Target, an acetyltransferase from Gammaproteobacteria: MEISLLADHPDYAPRIAKWYFDEWAHIAPNITEEMVLEKVIEKSKNRDQIPLALVACLDGELVGVLELKFRENKNYPEYENWIGGVFTNPANRGQGVASQLLKKAKELAMDLGVQDLYLQCESFNTPLYLNRGFKALHQAQHHDVETTIMVWRAATQQSV

Starting design, a 63-residue helical minibinder: MEETEEERRERMREKFLAALYDFLSDFDDNGEVDYDELESAWDAVADDPDKIRRFFMFLRMLD

Predicted structure:
């Protein structure tokens, strides 16, 4: 499995936009796939600063995406760098795609000098991230969805 | 003070319409957002809490 920057594979943006559109956007007929594509293209422009996106390929096929965002929850502006979402192609779920994306996201965050990497998830997903070195901080709301805010801290990965 | 079911539904309606309008406004150079279409979108999801939740998670994904 190869993990790379969306910026190195901007041709994947239409496939990602279709994934997002088919999964969520169809319930609002005012939202078009083209609108979603414009949002995904914005994430393909950065290589060495957040916001950016990582993509996973298996056997030459795009199978997943992970986004790094700045201040995803505006009620907590002190939380600067976030994993903003992880999406796996439904056909490839259960194959470790999300785990590989998360591992690469931590490596990239450390290379960028990020000390604290946040995420928010629904509480039933908390065990997935606890197993990946995140710890729970507190509950929050984002767009009226109750979430658990979690953090991965680069400093705890150093050994003396 | 307990929120009634009607008050909760109206609060969720207002938040849904505001969020959808906000998203569409990025693409609306002419101020031509059609509120009847926004209302129709709400009517399609109003009785399905899972669809409402998925819509907000989708907006988070794109933000």
């Amino acid at each position: 499995m190869e993990i790379s920057l969306l910026a190195d594979h901007p041709d994947y943006a239409p496939r990602i936009a279709k994934w997002y559109f088919d999964e969520w956007a169809h319930i609002a007929p005012n939202i078009t796939e083209e609108m979603v594509l414009e949002k995904v293209i914005e994430k393909s422009k950065n290589r060495d600063q957040i916001p950016l996106a990582l993509v996973a390929c298996l056997d030459g096929e795009l199978v997943g995406v992970l986004e790094l965002k700045f201040r995803e929850n505006k009620n907590y502006p002190e939380y600067e760098n976030w994993i903003g979402g992880v999406f796996t192609n439904p056909a490839n779920r259960g194959q470790g795609v999300a785990s590989q994306l998360l591992k690469k996201a931590k490596e990239l965050a450390m290379d960028l000098g990020v000390q604290d990497l946040y995420l928010q998830c629904e509480s039933f997903n908390t065990p997935l991230y606890l197993n990946r070195g995140f710890k729970a901080l507190h509950q929050a709301q984002h767009h009226d969805v109750e979430t658990t805010i979690m953090v991965w801290r680069a400093a705890t990965q150093q050994s003396v | 003070m307990e929120e009634t079911e009607e008050e909760r539904r109206e609060r969720m309606r207002e938040k849904f319409l505001a969020a959808l309008y906000d998203f569409l406004s990025d693409f609306d150079d002419n101020g031509e957002v059609d509120y009847d279409e926004l209302e129709s979108a709400w009517d399609a999801v109003a009785d399905d809490p899972d669809k409402i939740r998925r819509f907000f998670m989708f907006l988070r994904m794109l933000d």

The site on the target includes a largely hydrophobic patch (Y20, W24, A25, I27, A28, I31, M35 and V36) along with N30, E38, K39 and K43. Strands and loops add a more polar region that includes K69, R71, E72, Q120, E122, H142 and H143.

All structures and effects on binding here are a prediction model's estimates, not measurements. Each mutant is made from and compared with the parent sequence, the best design so far. Substitutions are always in the binder.

## Mutant 1

What is the expected effect of F to L at position 27 with L to F at position 38?

Result: Expected to diminish binding. In the parent sequence, F27 on helix 1 rests against target M35, E38 and K39, while L38 on helix 2 only grazes target N30. The mutant cannot be placed reliably on the target, so neither substitution can be singled out.

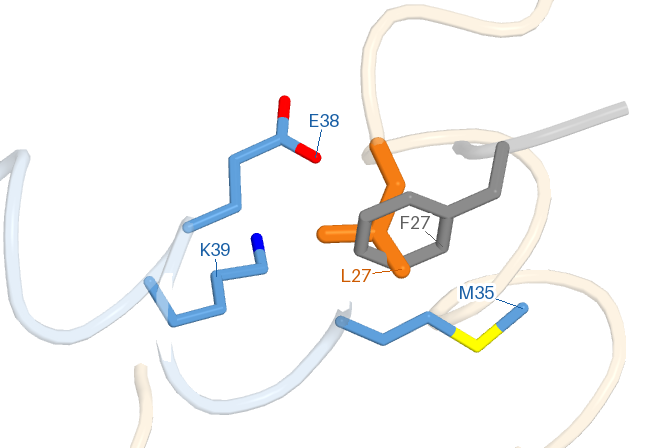
F to L at position 27 beside target M35, E38 and K39, with the old side chain gray, the new one orange and target residues blue. The close-ups each come from a single predicted structure, whose polar contacts are dashed; the text goes by what most predictions agree on, which may be fewer bonds.

## Mutant 2

Does F to M at position 27 with F to L at position 58 improve affinity?

Result: No, predicted affinity is about steady, and the parent sequence stays. Flexible M27 keeps the ring's contacts with target M35, E38 and K39. On helix 3, L58 still meets target W24, A25 and I31 but no longer reaches V36. New packing elsewhere, including binder F55 against target I31, may compensate.

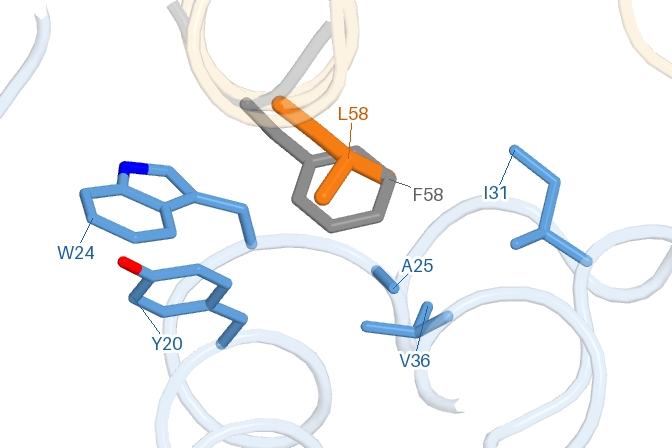
F to L at position 58 among target W24, A25, I31 and V36.

## Mutant 3

With F to D at position 56 and F to G at position 58, does the mutant bind less well than the parent sequence?

Result: Yes, it is predicted to bind far less well. F56 lies against target H143, and F58 against target W24, A25, I31 and V36. No dependable arrangement emerges for the mutant. Removing both rings probably costs hydrophobic packing, and glycine may also loosen helix 3.

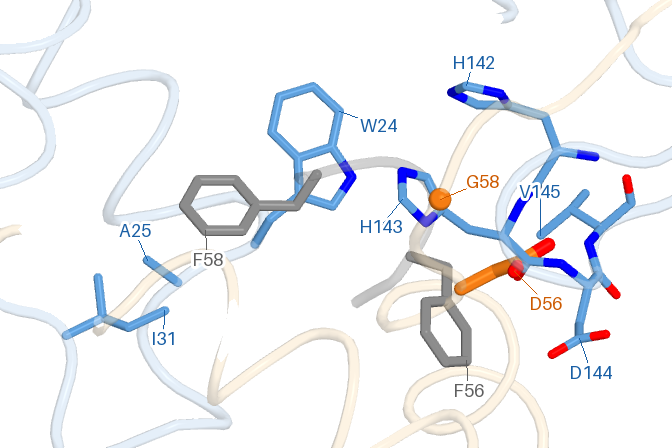
F to D at position 56 and F to G at position 58, overlaid on the parent's pose near target W24, I31 and H143.

## Mutant 4

Rate L to M at position 20 with F to Y at position 58: helps, hurts, or neutral?

Result: Neutral in the prediction, so neither is kept. On helix 1, M20 retains leucine's contact with target I31 and adds N30. Y58 holds target W24 and I31, exchanging A25 and V36 for A28. Both positions seem to accept another bulky, mostly nonpolar side chain.

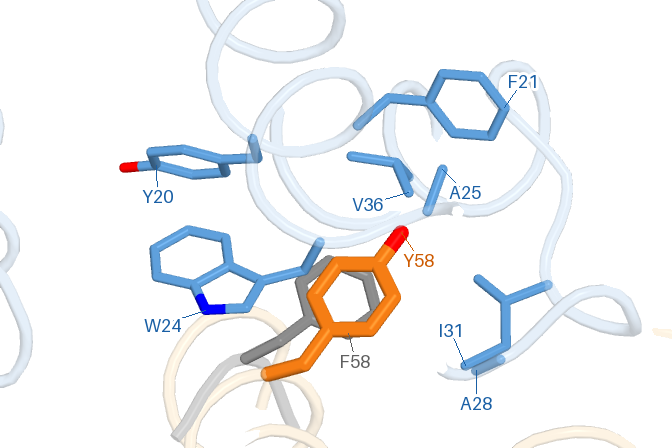
F to Y at position 58 among target W24, A25, A28, I31 and V36.

## Mutant 5

How should F to V at position 27 with E to R at position 37 affect binding?

Result: It is expected to weaken binding. The smaller V27 keeps target M35 and K39 but loses E38. On helix 2, where E37 only brushes target N30, R37 packs against it and makes a backbone hydrogen bond. Lost reach at position 27 may outweigh that gain, though the effects are not separated.

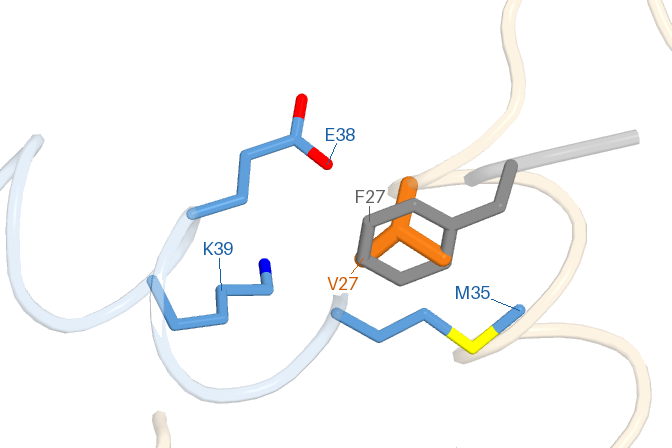
F to V at position 27 beside target M35, E38 and K39.

## Mutant 6

Is affinity improved by F to Y at position 23 with F to L at position 58?

Result: No, predicted affinity drops sharply. F23 on helix 1 sits against target I31, M35 and K39, sharing I31 with binder F58. The mutant has no trustworthy placement. Since L58 is tolerated in mutant 2, suspicion falls on tyrosine's hydroxyl, which may be costly to bury, or on the combination.

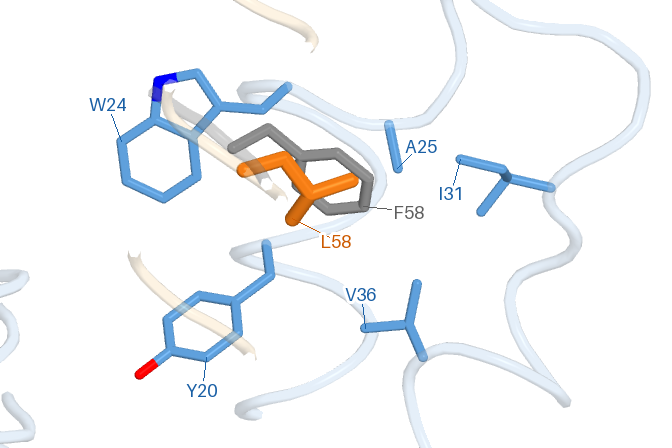
F to L at position 58 with target Y20, W24, A25, I31 and V36.

## Mutant 7

Does K to H at position 15 with F to I at position 27 weaken binding?

Result: Yes, modelled binding is weaker. On helix 1, H15 replaces lysine's salt bridge to target D144 with a hydrogen bond. I27 keeps target M35, E38 and K39, while binder F58 loses target A25. The lost charge pair could matter, as could placing a beta-branched side chain in a helix.

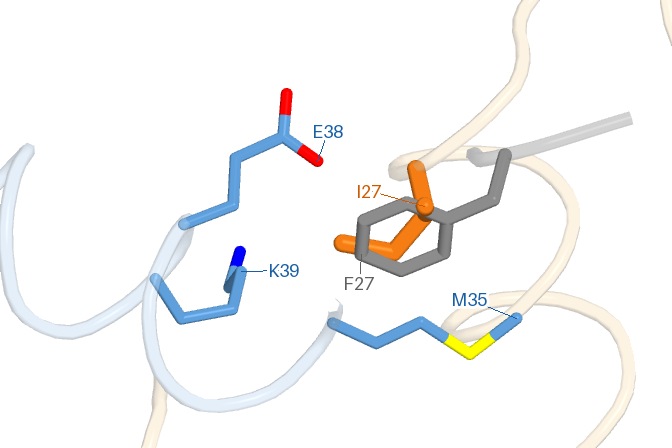
F to I at position 27 beside target M35, E38 and K39.

## Mutant 8

Does F to Q at position 23 with R to Q at position 53 help, hurt, or make no difference?

Result: It is predicted to hurt greatly. F23 covers target I31, M35 and K39, and R53 on helix 3 forms a salt bridge with target E122 and touches V145. Glutamine supplies neither a hydrophobic ring nor a positive charge. Either loss could be responsible, as the mutant's position on the target is uncertain.

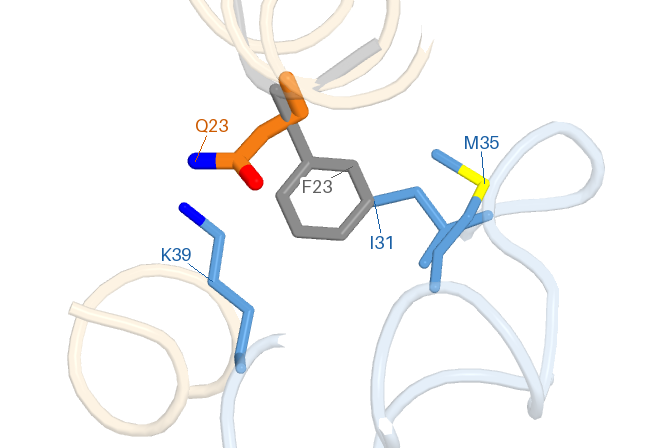
F to Q at position 23 beside target I31, M35 and K39.

## Mutant 9

What effect is expected from F to Y at position 23 with R to K at position 60?

Result: Binding is expected to diminish. R60 on helix 3 lies against target E72, Q120 and H142, with a backbone hydrogen bond to K69. The mutant's contacts cannot be read with confidence. A second setback involving Y23 suggests that target I31 and M35 prefer phenylalanine, although K60 may contribute.

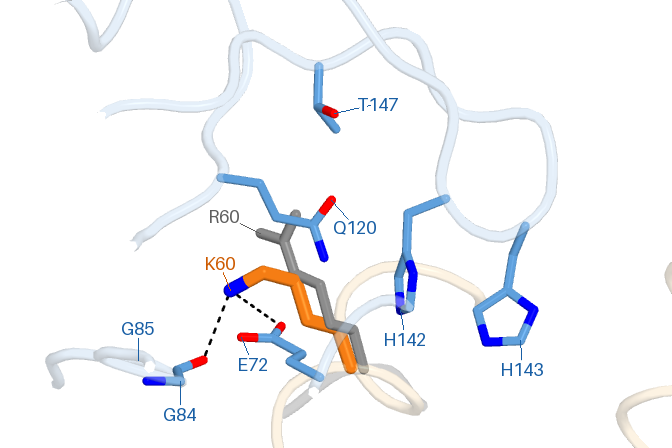
R to K at position 60 near target E72, Q120, H142 and H143.

## Mutant 10

Does D to E at position 26 with R to D at position 60 improve affinity?

Result: Yes, predicted affinity improves, and this becomes the parent sequence. E26 on helix 1 preserves the salt bridge to target K39. D60 keeps the backbone bond to target K69 and adds hydrogen bonds to H142 and H143, despite lying near the like-charged E72. Binder M61 gains a backbone bond to target K43. A short hydrogen-bond acceptor may suit this polar region, but E26 could share the credit.

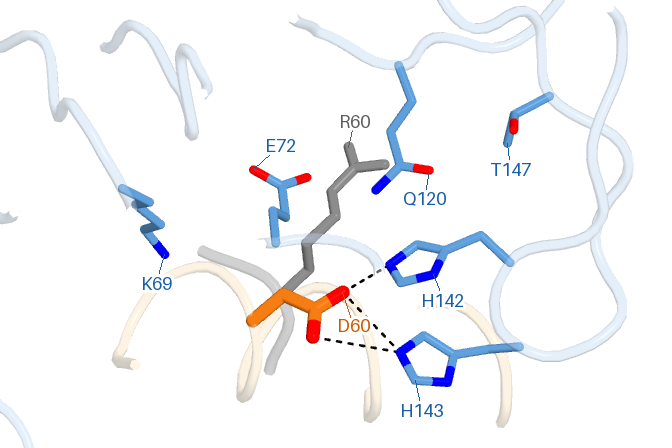
R to D at position 60 near target K69, E72, H142 and H143.

## Mutant 11

With M to I at position 12 and K to M at position 15, does the mutant bind less well?

Result: Yes, it is computed to bind less well. I12 on helix 1 touches target D144 as methionine does, and M15 packs against target H143, which K15 now only skims. These local contacts do not explain the decline. Binder F58 loses target A25 and V36, which may reflect a less favorable overall fit.

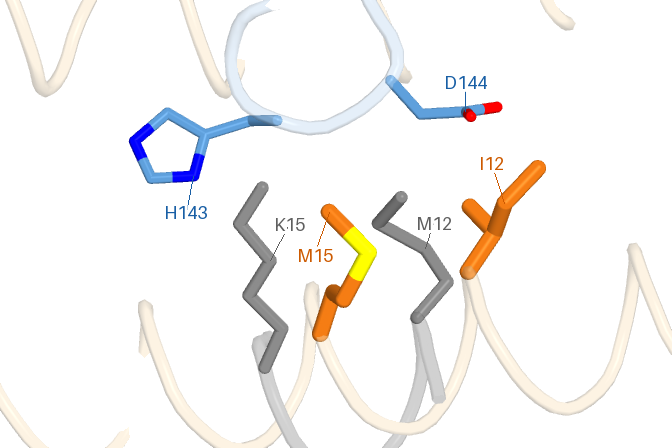
M to I at position 12 and K to M at position 15 beside target H143 and D144.

## Mutant 12

Rate L to A at position 20 with E to L at position 37: helps, hurts, or neutral?

Result: Hurts, according to the prediction. L20 rests on target I31, whereas the short A20 makes no lasting contact. L37 meets target N30 more fully than glutamate does, but that apparently cannot make up for the hydrophobic packing lost at position 20.

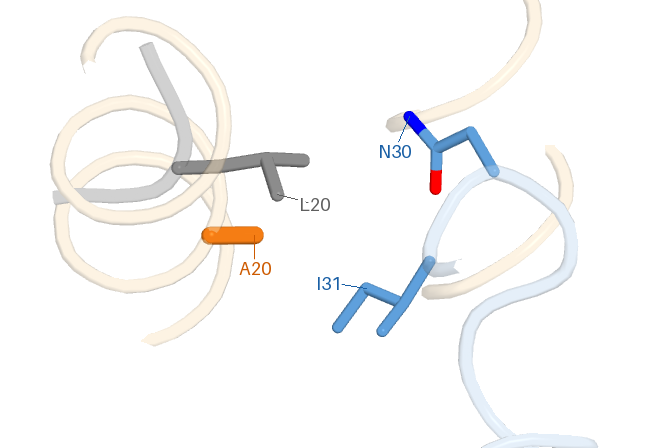
L to A at position 20 beside target N30 and I31.

## Mutant 13

What should E to M at position 37 with R to S at position 54 do to binding?

Result: Little or no effect is expected, and the parent sequence stays. M37 turns a glancing contact with target N30 into packing, and S54 on helix 3 touches target I27 as arginine does. Again, closer contact from position 37 brings no evident benefit.

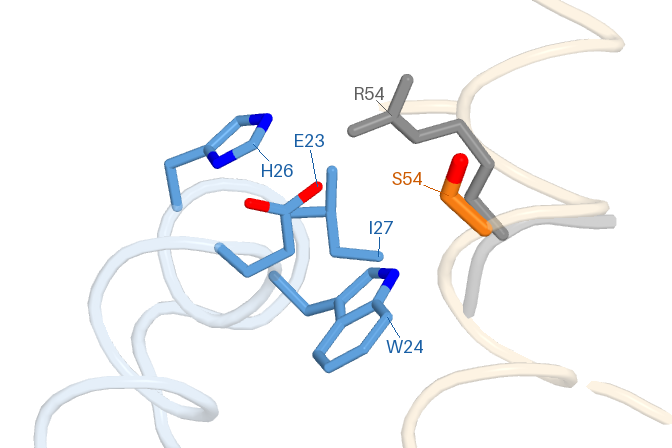
R to S at position 54 near target E23, W24, H26 and I27.

## Mutant 14

Does M to L at position 12 with D to N at position 63 raise affinity?

Result: Yes, predicted affinity rises, and both substitutions join the parent sequence. Position 12 shifts from target D144 to H143. At the binder's tail, D63 only brushes target K39, K43, K69 and K74, whereas N63 makes backbone hydrogen bonds to K43 and K69 and bonds to the backbone of R71. Unlike aspartate, asparagine has a side chain that donates hydrogen bonds, which may anchor the tail, though its effect is not isolated.

Elsewhere, binder K15, R53 and R54 gain contacts with target H142, T147 and E122, respectively. Binder F58 loses target V36, and D60 gives up its bonds to the target histidines.

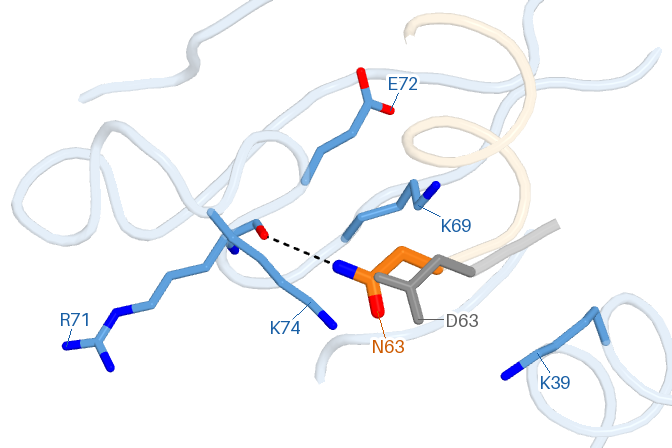
D to N at position 63 near target K39, K69, R71 and K74.

## Mutant 15

Is binding weaker with E to D at position 3 and L to F at position 62?

Result: Yes, it is predicted to be far weaker. Position 3 has no stable target contact in either form. On helix 3, F62 keeps target V36 and K39 and adds Y20 and V40, but loses leucine's backbone bond to K43. The contacts just gained by binder K15, R53 and R54 also disappear, suggesting that the larger ring displaces the binder.

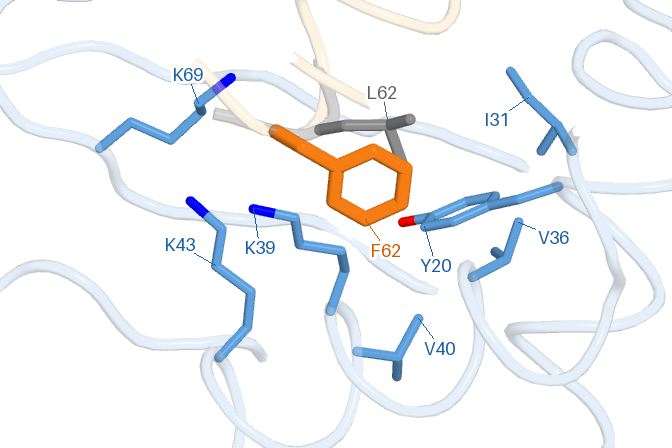
L to F at position 62 among target Y20, V36, K39, V40 and K43.

## Mutant 16

Is L to G at position 24 with F to M at position 27 helpful, harmful, or neutral?

Result: Very harmful to predicted binding. In the parent sequence, L24 meets target N30 and M35, and F27 meets target M35 and E38. The mutant finds no reliable fit. Because M27 is tolerated in mutant 2, glycine is the likelier cause, removing a packing side chain and perhaps destabilizing helix 1.

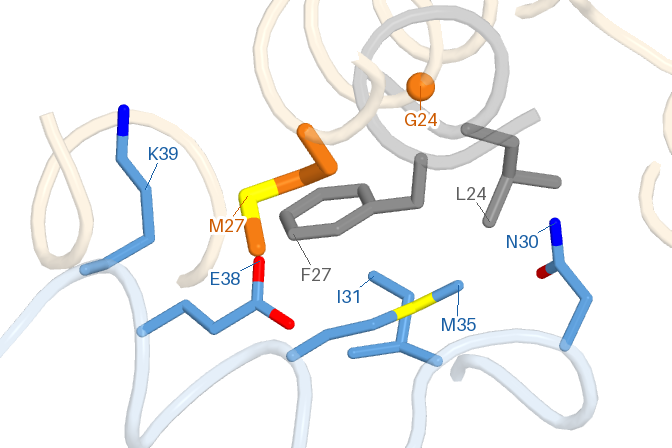
L to G at position 24 and F to M at position 27 near target N30, M35 and E38.

## Mutant 17

What is the expected effect of R to K at position 8 with D to R at position 60?

Result: Expected to diminish binding greatly. Position 8 on helix 1 makes no consistent target contact either way, pointing to position 60. R60 gains a salt bridge to target E72 but lacks aspartate's hydrogen bond to Q120. Binder K15, R53 and R54 lose their respective contacts with target H142, T147 and E122, although K15 regains its salt bridge to target D144. Arginine's bulk may shift the interface at a cost the charge pairs cannot repay.

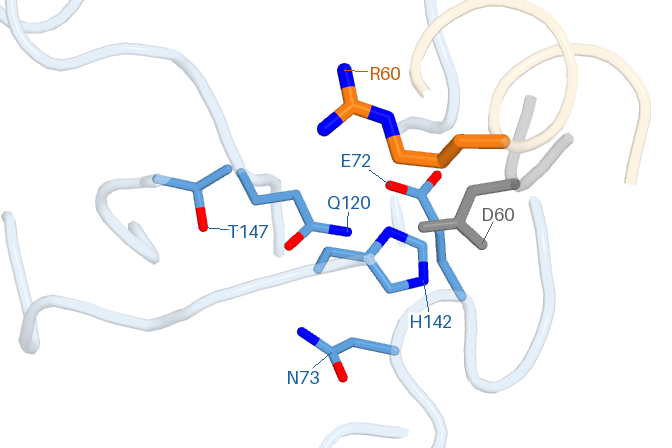
D to R at position 60 near target E72, Q120, H142 and T147.

## The best design and what the target wants

Mutant 14 is the best design, predicted to bind far better than the start. It carries M to L at position 12, D to E at position 26, R to D at position 60 and D to N at position 63.

Its sequence: MEETEEERRERLREKFLAALYDFLSEFDDNGEVDYDELESAWDAVADDPDKIRRFFMFLDMLN

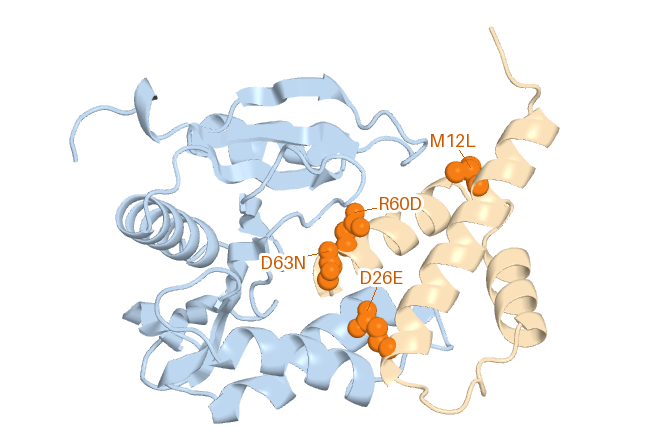
The whole final complex, with the target pale blue, the binder pale orange and side chains that differ from the start as orange spheres.

Because substitutions come in pairs, preferences at single positions are inferences. On the hydrophobic patch, the predictions favor substantial nonpolar side chains: binder L20, F23, L24 and F27 around target I31 and M35, and binder M57, F58, M61 and L62 across target Y20, W24 and V36. Methionine at position 20 or 27, and leucine or tyrosine at 58, can be tolerated in some combinations.

Around that core, the predictions favor an acid at binder position 26 for target K39, and arginine at 53 for target E122. They also favor compact polar residues near the binder's end, D60 by target Q120 and N63 by the backbone of target R71, along with binder L12 against target H143.

The predictions argue against glycine or alanine in the hydrophobic core, tyrosine or glutamine at position 23, branched aliphatic residues at 27, replacing K15, phenylalanine at 62 and arginine at 60. They favor preserving the fit of the whole interface over adding a local contact at its expense.